Target: SET domain-containing protein from the Microgenomates group, possibly a single domain of it: MLSLPFKIDLSPTLKIRSIIATRDIKKNEIIERCPVILLDIKQEEALKQTVLWKYYFEWDETHHAIVLGYGAIINHSFTPNARYIHDYENMYLVFKAFKNIKKDEEITVNYNYYPNNQDELDSYLLDFNDHFPGK

Starting minibinder: MAKKFRSRFGLFRFPKEQVKTISESKEFLEFLEEEIEDVREMLKKAKDPEIRKILIKELKELQEVYPEAKEYIEKLKKS

Co-folded model of the target and the binder:
């Protein structure tokens, strides 16, 4: 019983890998519970030398996280349909629907955490040249 | 710089520059209510003292922002 409510496909707008709903997903439904690998913030300079610099999530004041799962490749939107929540005790980053998501709709989060946050993203997060191999 | 977490996002203060309409304000309040409930649930289960400290700090910050958001909505209704 491994029918995920999403698949990997090209973003309709960004033309890079994205997560697309394969059925309707209700508001507050858990999309994925992703285990994380924690990195001490002191390792940040090493992380900058890798492609993972575009994929990590902040975890707490002294750690960053590499998300294990499809949540790691969810794209940014300033009008997202999903959000992420830190489960510190169990070391999961949990992705939940922020509003109803229809089948075939791209699943997105706001990288600034609050779904309606309109703050600009750092410019390196907007460089999509290495997000989709072969394109 | 990265995909931010709750405290780095700046939920210590109501984001007036990003929440300007009654509809946007209601959406923000709903988000705060959901965040408060999530943190309370995690705090009920948390055993690790350091994790408890994080959750208590986050809960306090969310609870301080909530009345600011409600007051702001009342001002919008009067304008």
């Amino acid at each position: 019983m491994l029918s995920l409510p999403f698949k990997i496909d090209l973003s309709p707008t960004l033309k890079i890998r994205s997560i697309i709903a394969t059925r309707d997903i209700k508001k507050n439904e858990i999309i994925e519970r992703c285990p994380v690998i924690l990195l001490d913030i002191k390792q940040e300079e090493a992380l900058k030398q890798t492609v993972l610099w575009k994929y990590y999530f902040e975890w707490d004041e002294t750690h960053h996280a590499i998300v294990l799962g499809y949540g790691a490749i969810i794209n940014h939107s300033f009008t997202p349909n999903a959000r992420y929540i830190h489960d510190y005790e169990n070391m999961y980053l949990v992705f939940k629907a922020f509003k109803n998501i229809k089948k075939d709709e791209e699943i997105t989060v706001n990288y600034n955490y609050y779904p309606n946050n309109q703050d600009e993203l750092d410019s390196y997060l907007l460089d999509f040249n290495d997000h989709f191999p072969g394109k | 710089m990265a995909k931010k977490f709750r405290s780095r996002f700046g939920l210590f203060r109501f984001p007036k520059e990003q929440v300007k309409t009654i509809s946007e304000s209601k959406e923000f309040l709903e988000f705060l209510e959901e965040e408060i409930e999530d943190v309370r649930e995690m705090l009920k289960k948390a055993k690790d003292p350091e994790i408890r400290k994080i959750l208590i700090k986050e809960l306090k910050e969310l609870q301080e922002v909530y009345p600011e958001a409600k007051e702001y909505i009342e001002k919008l209704k009067k304008s």

All structures and binding effects here are model predictions, and experiments might show otherwise.

## Design 1: Phe5Gly

Phe5, in the binder's N-terminal loop, lay against target residues Glu58 to Glu61 and His86. Replacing it with glycine outperformed the starting design in silico and gave the new template. Gly5 made backbone hydrogen bonds with the target's Glu58 and Tyr111, so losing the ring may have let the main chain settle closer.

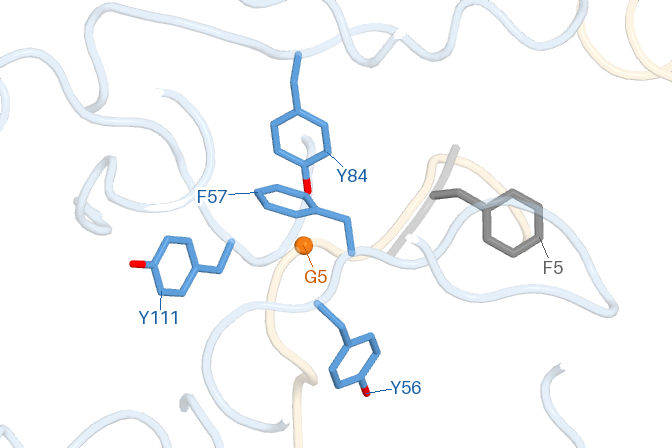
Phe5Gly near target Phe57, Tyr84 and Tyr111, with the old side chain gray, the new residue orange and target residues blue. Dashes in these pictures mark polar contacts in a single prediction; the text goes by what most predictions agree on, which may be fewer bonds.

## Design 2: Ser7Lys/Phe28Lys

Loop residue Ser7 hydrogen-bonded to target Glu58, and Phe28 in helix 1 rested on target Tyr114. The double mutant underperformed the template by a wide margin in silico. It could not be placed reliably on the target. Losing aromatic packing was a plausible cause, but neither mutation was tested alone.

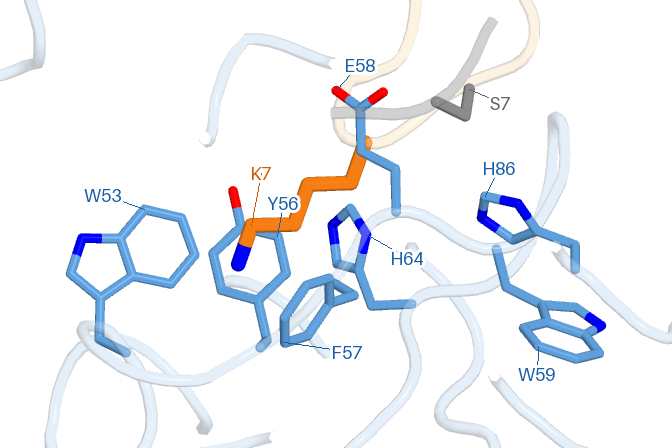
Ser7Lys overlaid on the template's pose, near target Phe57, Glu58 and Trp59.

## Design 3: Ile51Ala

Ile51, in helix 2, packed against target Tyr88 and Glu89. In silico, alanine outperformed it and was carried forward. Ala51 kept both partners, while binder Phe9 reached target Glu61 and binder Met42 reached target His86. The smaller side chain perhaps allowed a closer fit.

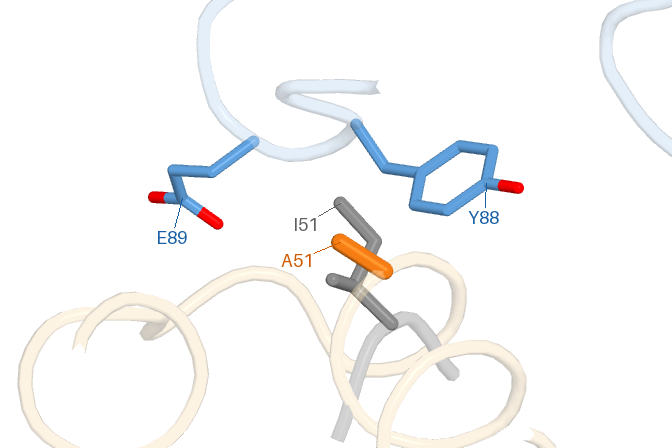
Ile51Ala beside target Tyr88 and Glu89.

## Design 4: Lys4Asp

Loop residue Lys4 lay along target Lys54, Tyr55, Phe57 and Tyr111 and hydrogen-bonded to the backbone of target Ala72. The mutant roughly matched the template in silico and was not kept. Asp4 only grazed the target, and the contacts did not explain why so large a change cost so little.

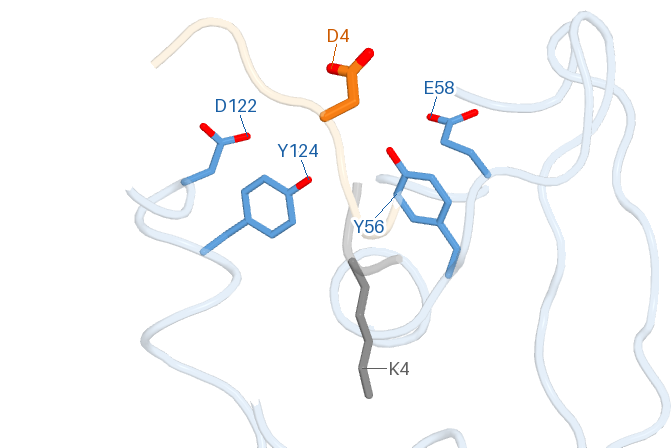
Lys4Asp overlaid near target Tyr56, Glu58 and Asp122.

## Design 5: Gln18His

Gln18, a loop residue, hydrogen-bonded to target Asn117 and Asp119. Histidine performed about as well in silico, leaving the template unchanged. It preserved those bonds and added contacts with target Tyr114 and Gln118, suggesting that either polar side chain could serve.

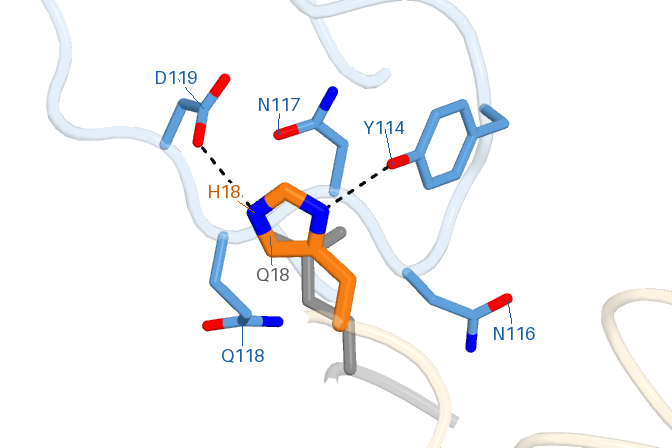
Gln18His among target Tyr114, Asn117, Gln118 and Asp119.

## Design 6: Ala2Ile/Phe31Met

Near the N-terminus, Ala2 hydrogen-bonded through its backbone to target Asp122. Phe31, in helix 1, nestled among target Arg83, Phe98, Tyr113, Tyr114 and Pro115. The pair underperformed in silico and was dropped. Ile2 met target Tyr124 and Leu125, while Met31 lost Tyr113. A flexible chain may have filled this aromatic site less well than a ring, though Ile2 could also have been responsible.

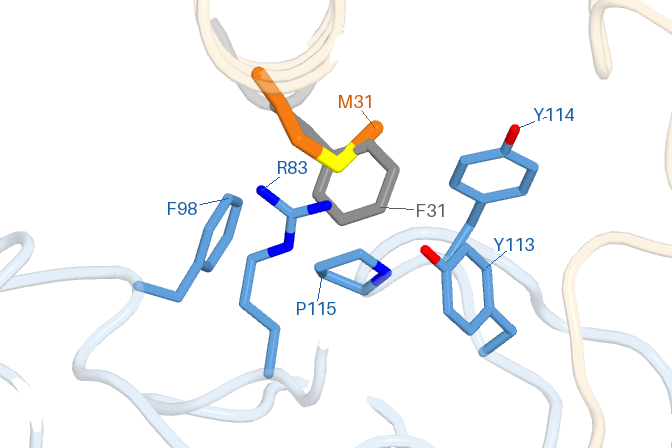
Phe31Met among target Arg83, Phe98, Tyr113, Tyr114 and Pro115.

## Design 7: Glu27Asp/Ala46Gly

Glu27 in helix 1 touched target Phe98, formed a salt bridge with target Lys99 and hydrogen-bonded to target Asn116. Loop residue Ala46 touched target Glu89. Shortening both made little difference in silico, so the template stood. Asp27 retained only the salt bridge and Gly46 hardly reached Glu89, so the lost contacts were probably minor.

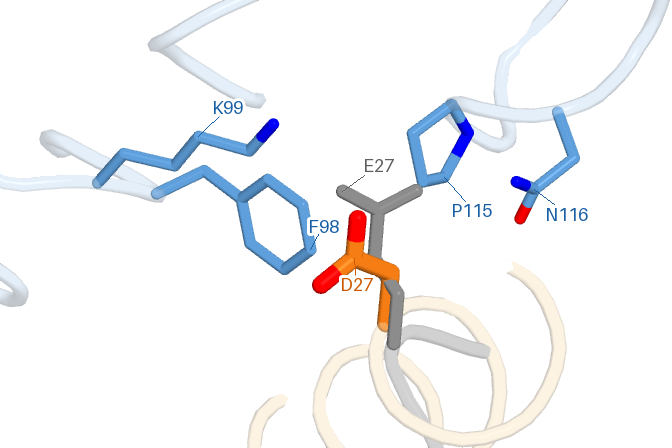
Glu27Asp near target Phe98, Lys99 and Asn116.

## Design 8: Glu35Ala

Glu35, in helix 1, formed a salt bridge with target Arg83 and a hydrogen bond with target Tyr113. The alanine design came out level in silico and was set aside. Ala35 scarcely touched either residue. The binder's Glu34 and Asp38 lay nearby and may have made this charge redundant.

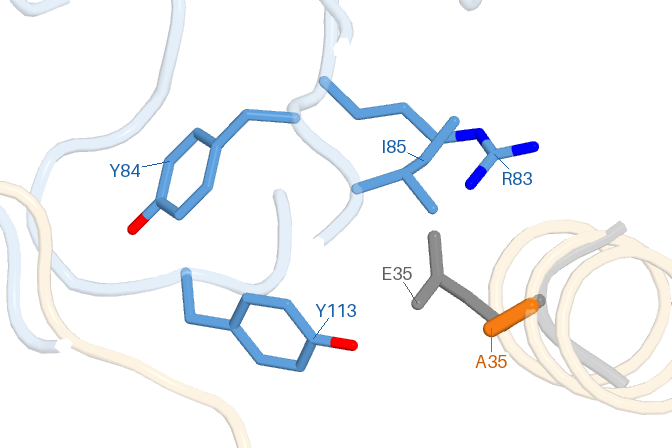
Glu35Ala near target Arg83 and Tyr113.

## Design 9: Glu30Gln

Glu30 in helix 1 formed a salt bridge with target Lys27. Removing its charge brought no clear change in silico, and the template stayed. Gln30 had no lasting target contact. Exposed salt bridges often contribute little because water competes for both charges, which may have applied here.

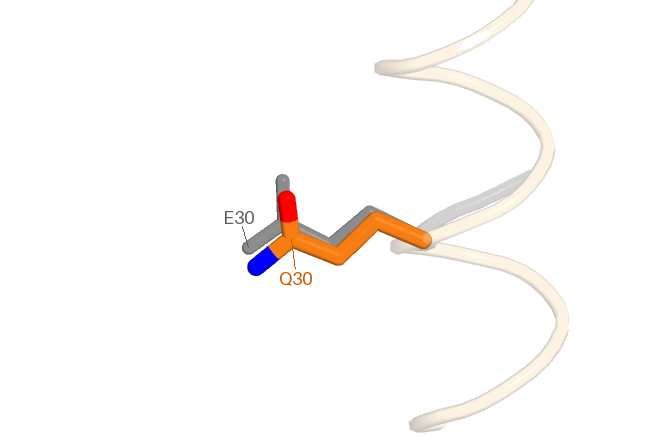
Glu30Gln in an overlay, with no target residue close enough to draw.

## Design 10: Ser7Pro

Ser7 hydrogen-bonded to target Glu58 through both backbone and side chain. Proline outperformed it in silico, and this design became the template. Pro7 gave up Glu58 and packed against target Tyr113, as did binder Arg6, while binder Lys4 took over Gly5's backbone pairing with Glu58. Proline restricts the backbone and may have steadied this arrangement.

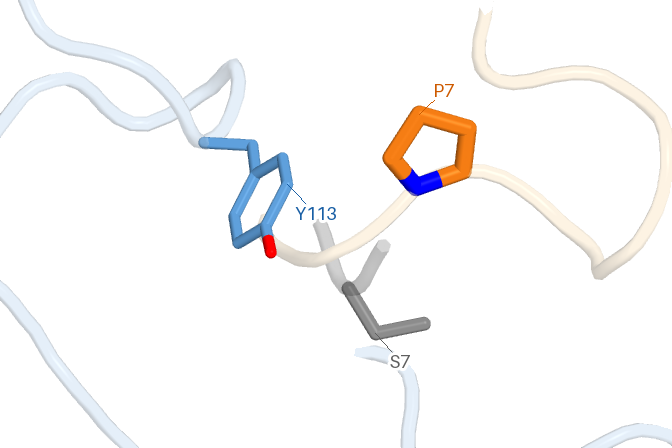
Ser7Pro overlaid beside target Tyr113.

## Design 11: Lys47Asp

Lys47, in the loop between the helices, hydrogen-bonded through its backbone to target Glu89. The charge reversal was roughly neutral in silico and was not adopted. Asp47 kept the bond despite bringing a like charge close to Glu89, so the backbone seemed to matter more than the side chain.

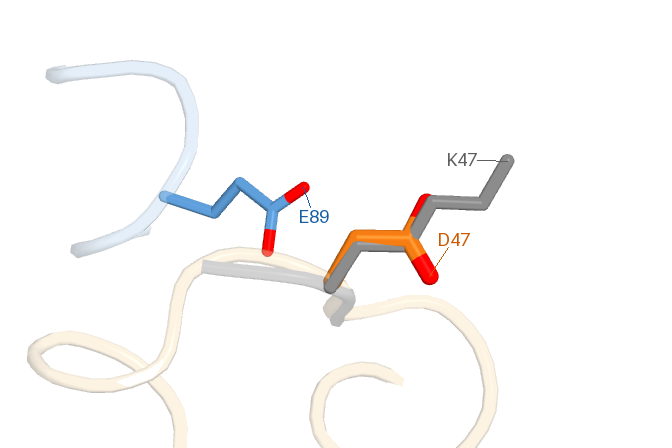
Lys47Asp beside target Glu89.

## Design 12: Phe12Tyr

Loop residue Phe12 packed against target Tyr113 and Tyr114. With tyrosine there, the design underperformed in silico and was discarded. The ring kept both partners, but binder Glu27 lost its hydrogen bond to target Asn116. The added hydroxyl may have been awkward to accommodate, though the contacts offered no clear explanation.

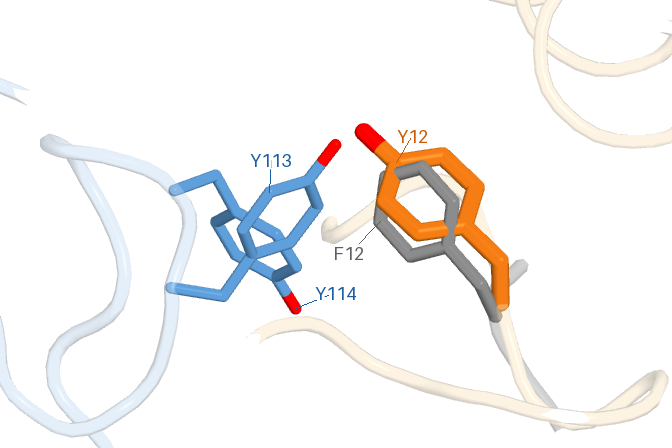
Phe12Tyr against target Tyr113 and Tyr114.

## Design 13: Glu24Gln/Glu35Gln

In helix 1, Glu24 only brushed target Asn116, while Glu35 engaged target Arg83 and Tyr113. Together the glutamines outperformed the template in silico, and both were carried forward. Gln24 stayed marginal, whereas Gln35 hydrogen-bonded to Arg83 and the backbone of target Tyr84. Binder Phe28 also gained a backbone bond to Asn116. An amide can donate as well as accept hydrogen bonds, which may have helped at position 35, but neither mutation was isolated.

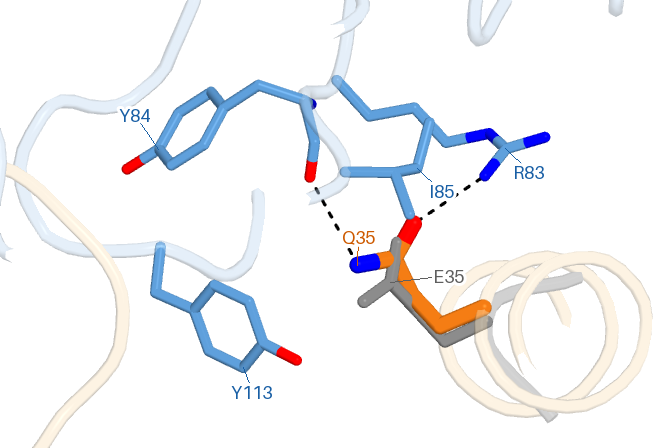
Glu35Gln near target Arg83, Tyr84 and Tyr113.

## Design 14: Gly5Lys/Ala51Leu

Gly5 paired with the backbone of target Tyr111, and Ala51 sat against target Tyr88 and Glu89. Enlarging both produced a design that underperformed heavily in silico, so the template held. Lys5 added contacts with target Glu58, Tyr84 and Asn112, and Leu51 kept alanine's partners, but binder Phe28 and Lys47 lost backbone bonds to the target. Bulk at either site may have displaced the binder, consistent with designs 1 and 3.

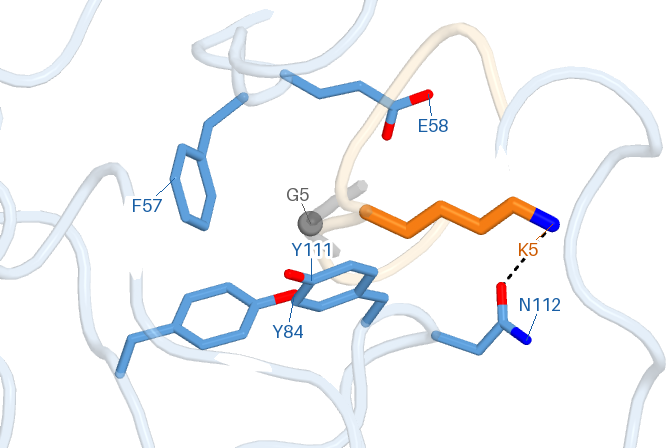
Gly5Lys among target Glu58, Tyr84, Tyr111 and Asn112.

## Design 15: Ala2Ser

Ala2 now only skimmed target Asn112, Glu120, Asp122 and Tyr124. Serine was on a par with it in silico and was not retained. Ser2 touched Asp122 and made a backbone hydrogen bond to Tyr124, contacts that perhaps counted for little at a mobile chain end.

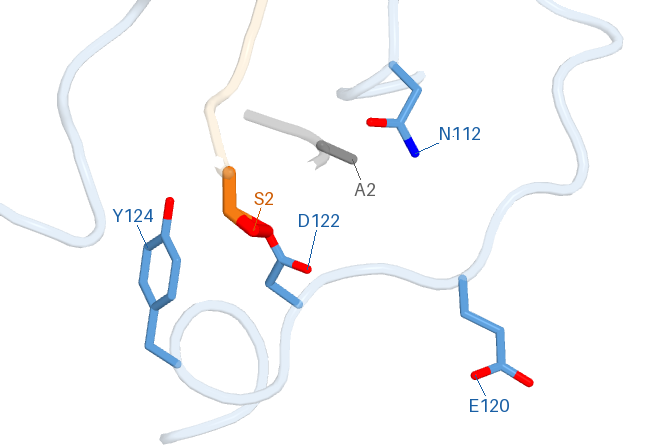
Ala2Ser near target Asp122 and Tyr124.

## Design 16: Glu34Gln

Glu34 in helix 1 formed salt bridges with target Lys27 and Arg83 and hydrogen-bonded to target Asn28. In silico the mutant kept pace with the template without replacing it. Gln34 hydrogen-bonded to Arg83 and the backbone of target Phe98, which may have offset the lost charge pairing.

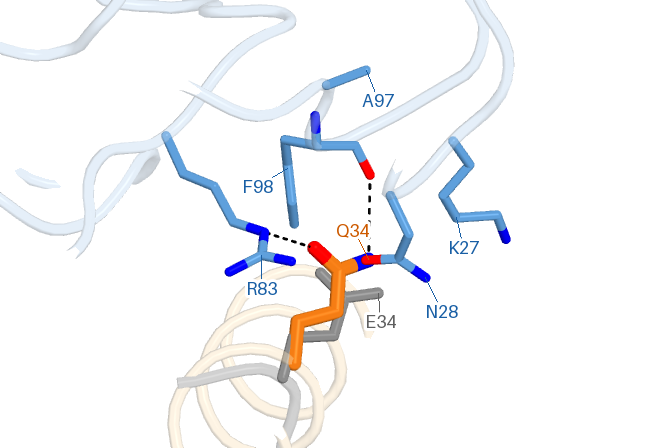
Glu34Gln among target Lys27, Asn28, Arg83 and Phe98.

## Design 17: Arg6Gln

Loop residue Arg6 lay against target Tyr113. The glutamine design underperformed in silico and was not kept. Gln6 still touched Tyr113 and added hydrogen bonds to target His86 and Tyr88, but binder Phe28 lost its bond to target Asn116. Arginine's flat, charged end may have suited the aromatic ring better.

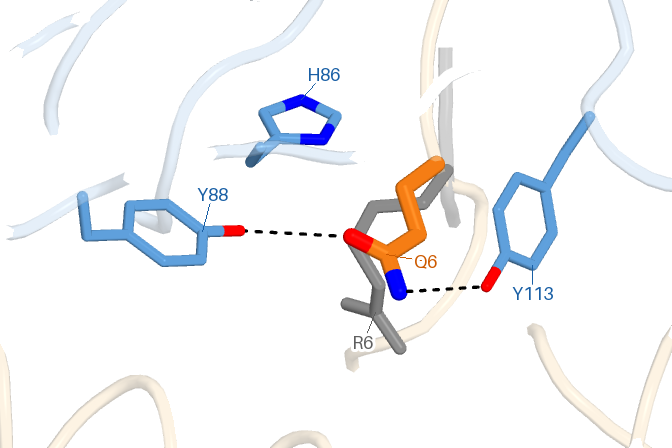
Arg6Gln near target His86, Tyr88 and Tyr113.

## The final design

Design 13 was the best overall, carrying Phe5Gly/Ser7Pro/Glu24Gln/Glu35Gln/Ile51Ala. It far outperformed the starting design in silico, with a confidently predicted interface.

Final sequence: MAKKGRPRFGLFRFPKEQVKTISQSKEFLEFLEEQIEDVREMLKKAKDPEARKILIKELKELQEVYPEAKEYIEKLKKS

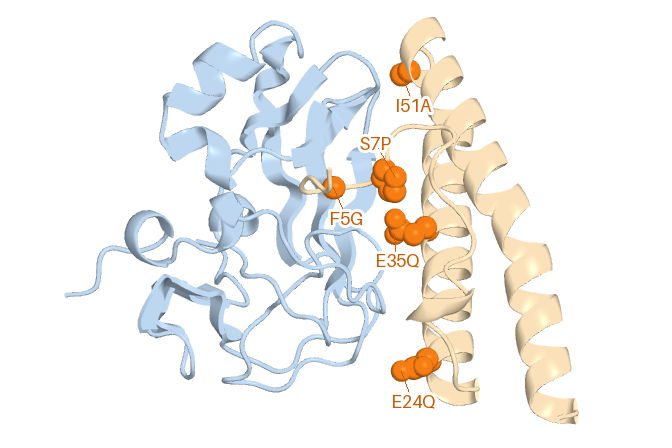
The final complex, with the target pale blue, the binder pale orange and the side chains changed from the start as orange spheres.

The predictions favored a binder that covered the target's Tyr113 and Tyr114 with Arg6, Pro7 and phenylalanines at 12, 28 and 31, although Phe28 and Phe31 were only changed alongside other residues. They also favored small residues at two close approaches: glycine at binder position 5, against the backbone of target Tyr111, and alanine at 51, against target Tyr88 and Glu89.

Around target Arg83, neutral amides at binder positions 34 and 35 were acceptable, and the preferred design had glutamine at both 24 and 35. Individual charges at binder positions 4, 30 and 47 appeared dispensable. The changes to avoid, on these predictions, were bulk at 5 and 51, tyrosine at 12, glutamine at 6, and the pairs Ser7Lys/Phe28Lys and Ala2Ile/Phe31Met.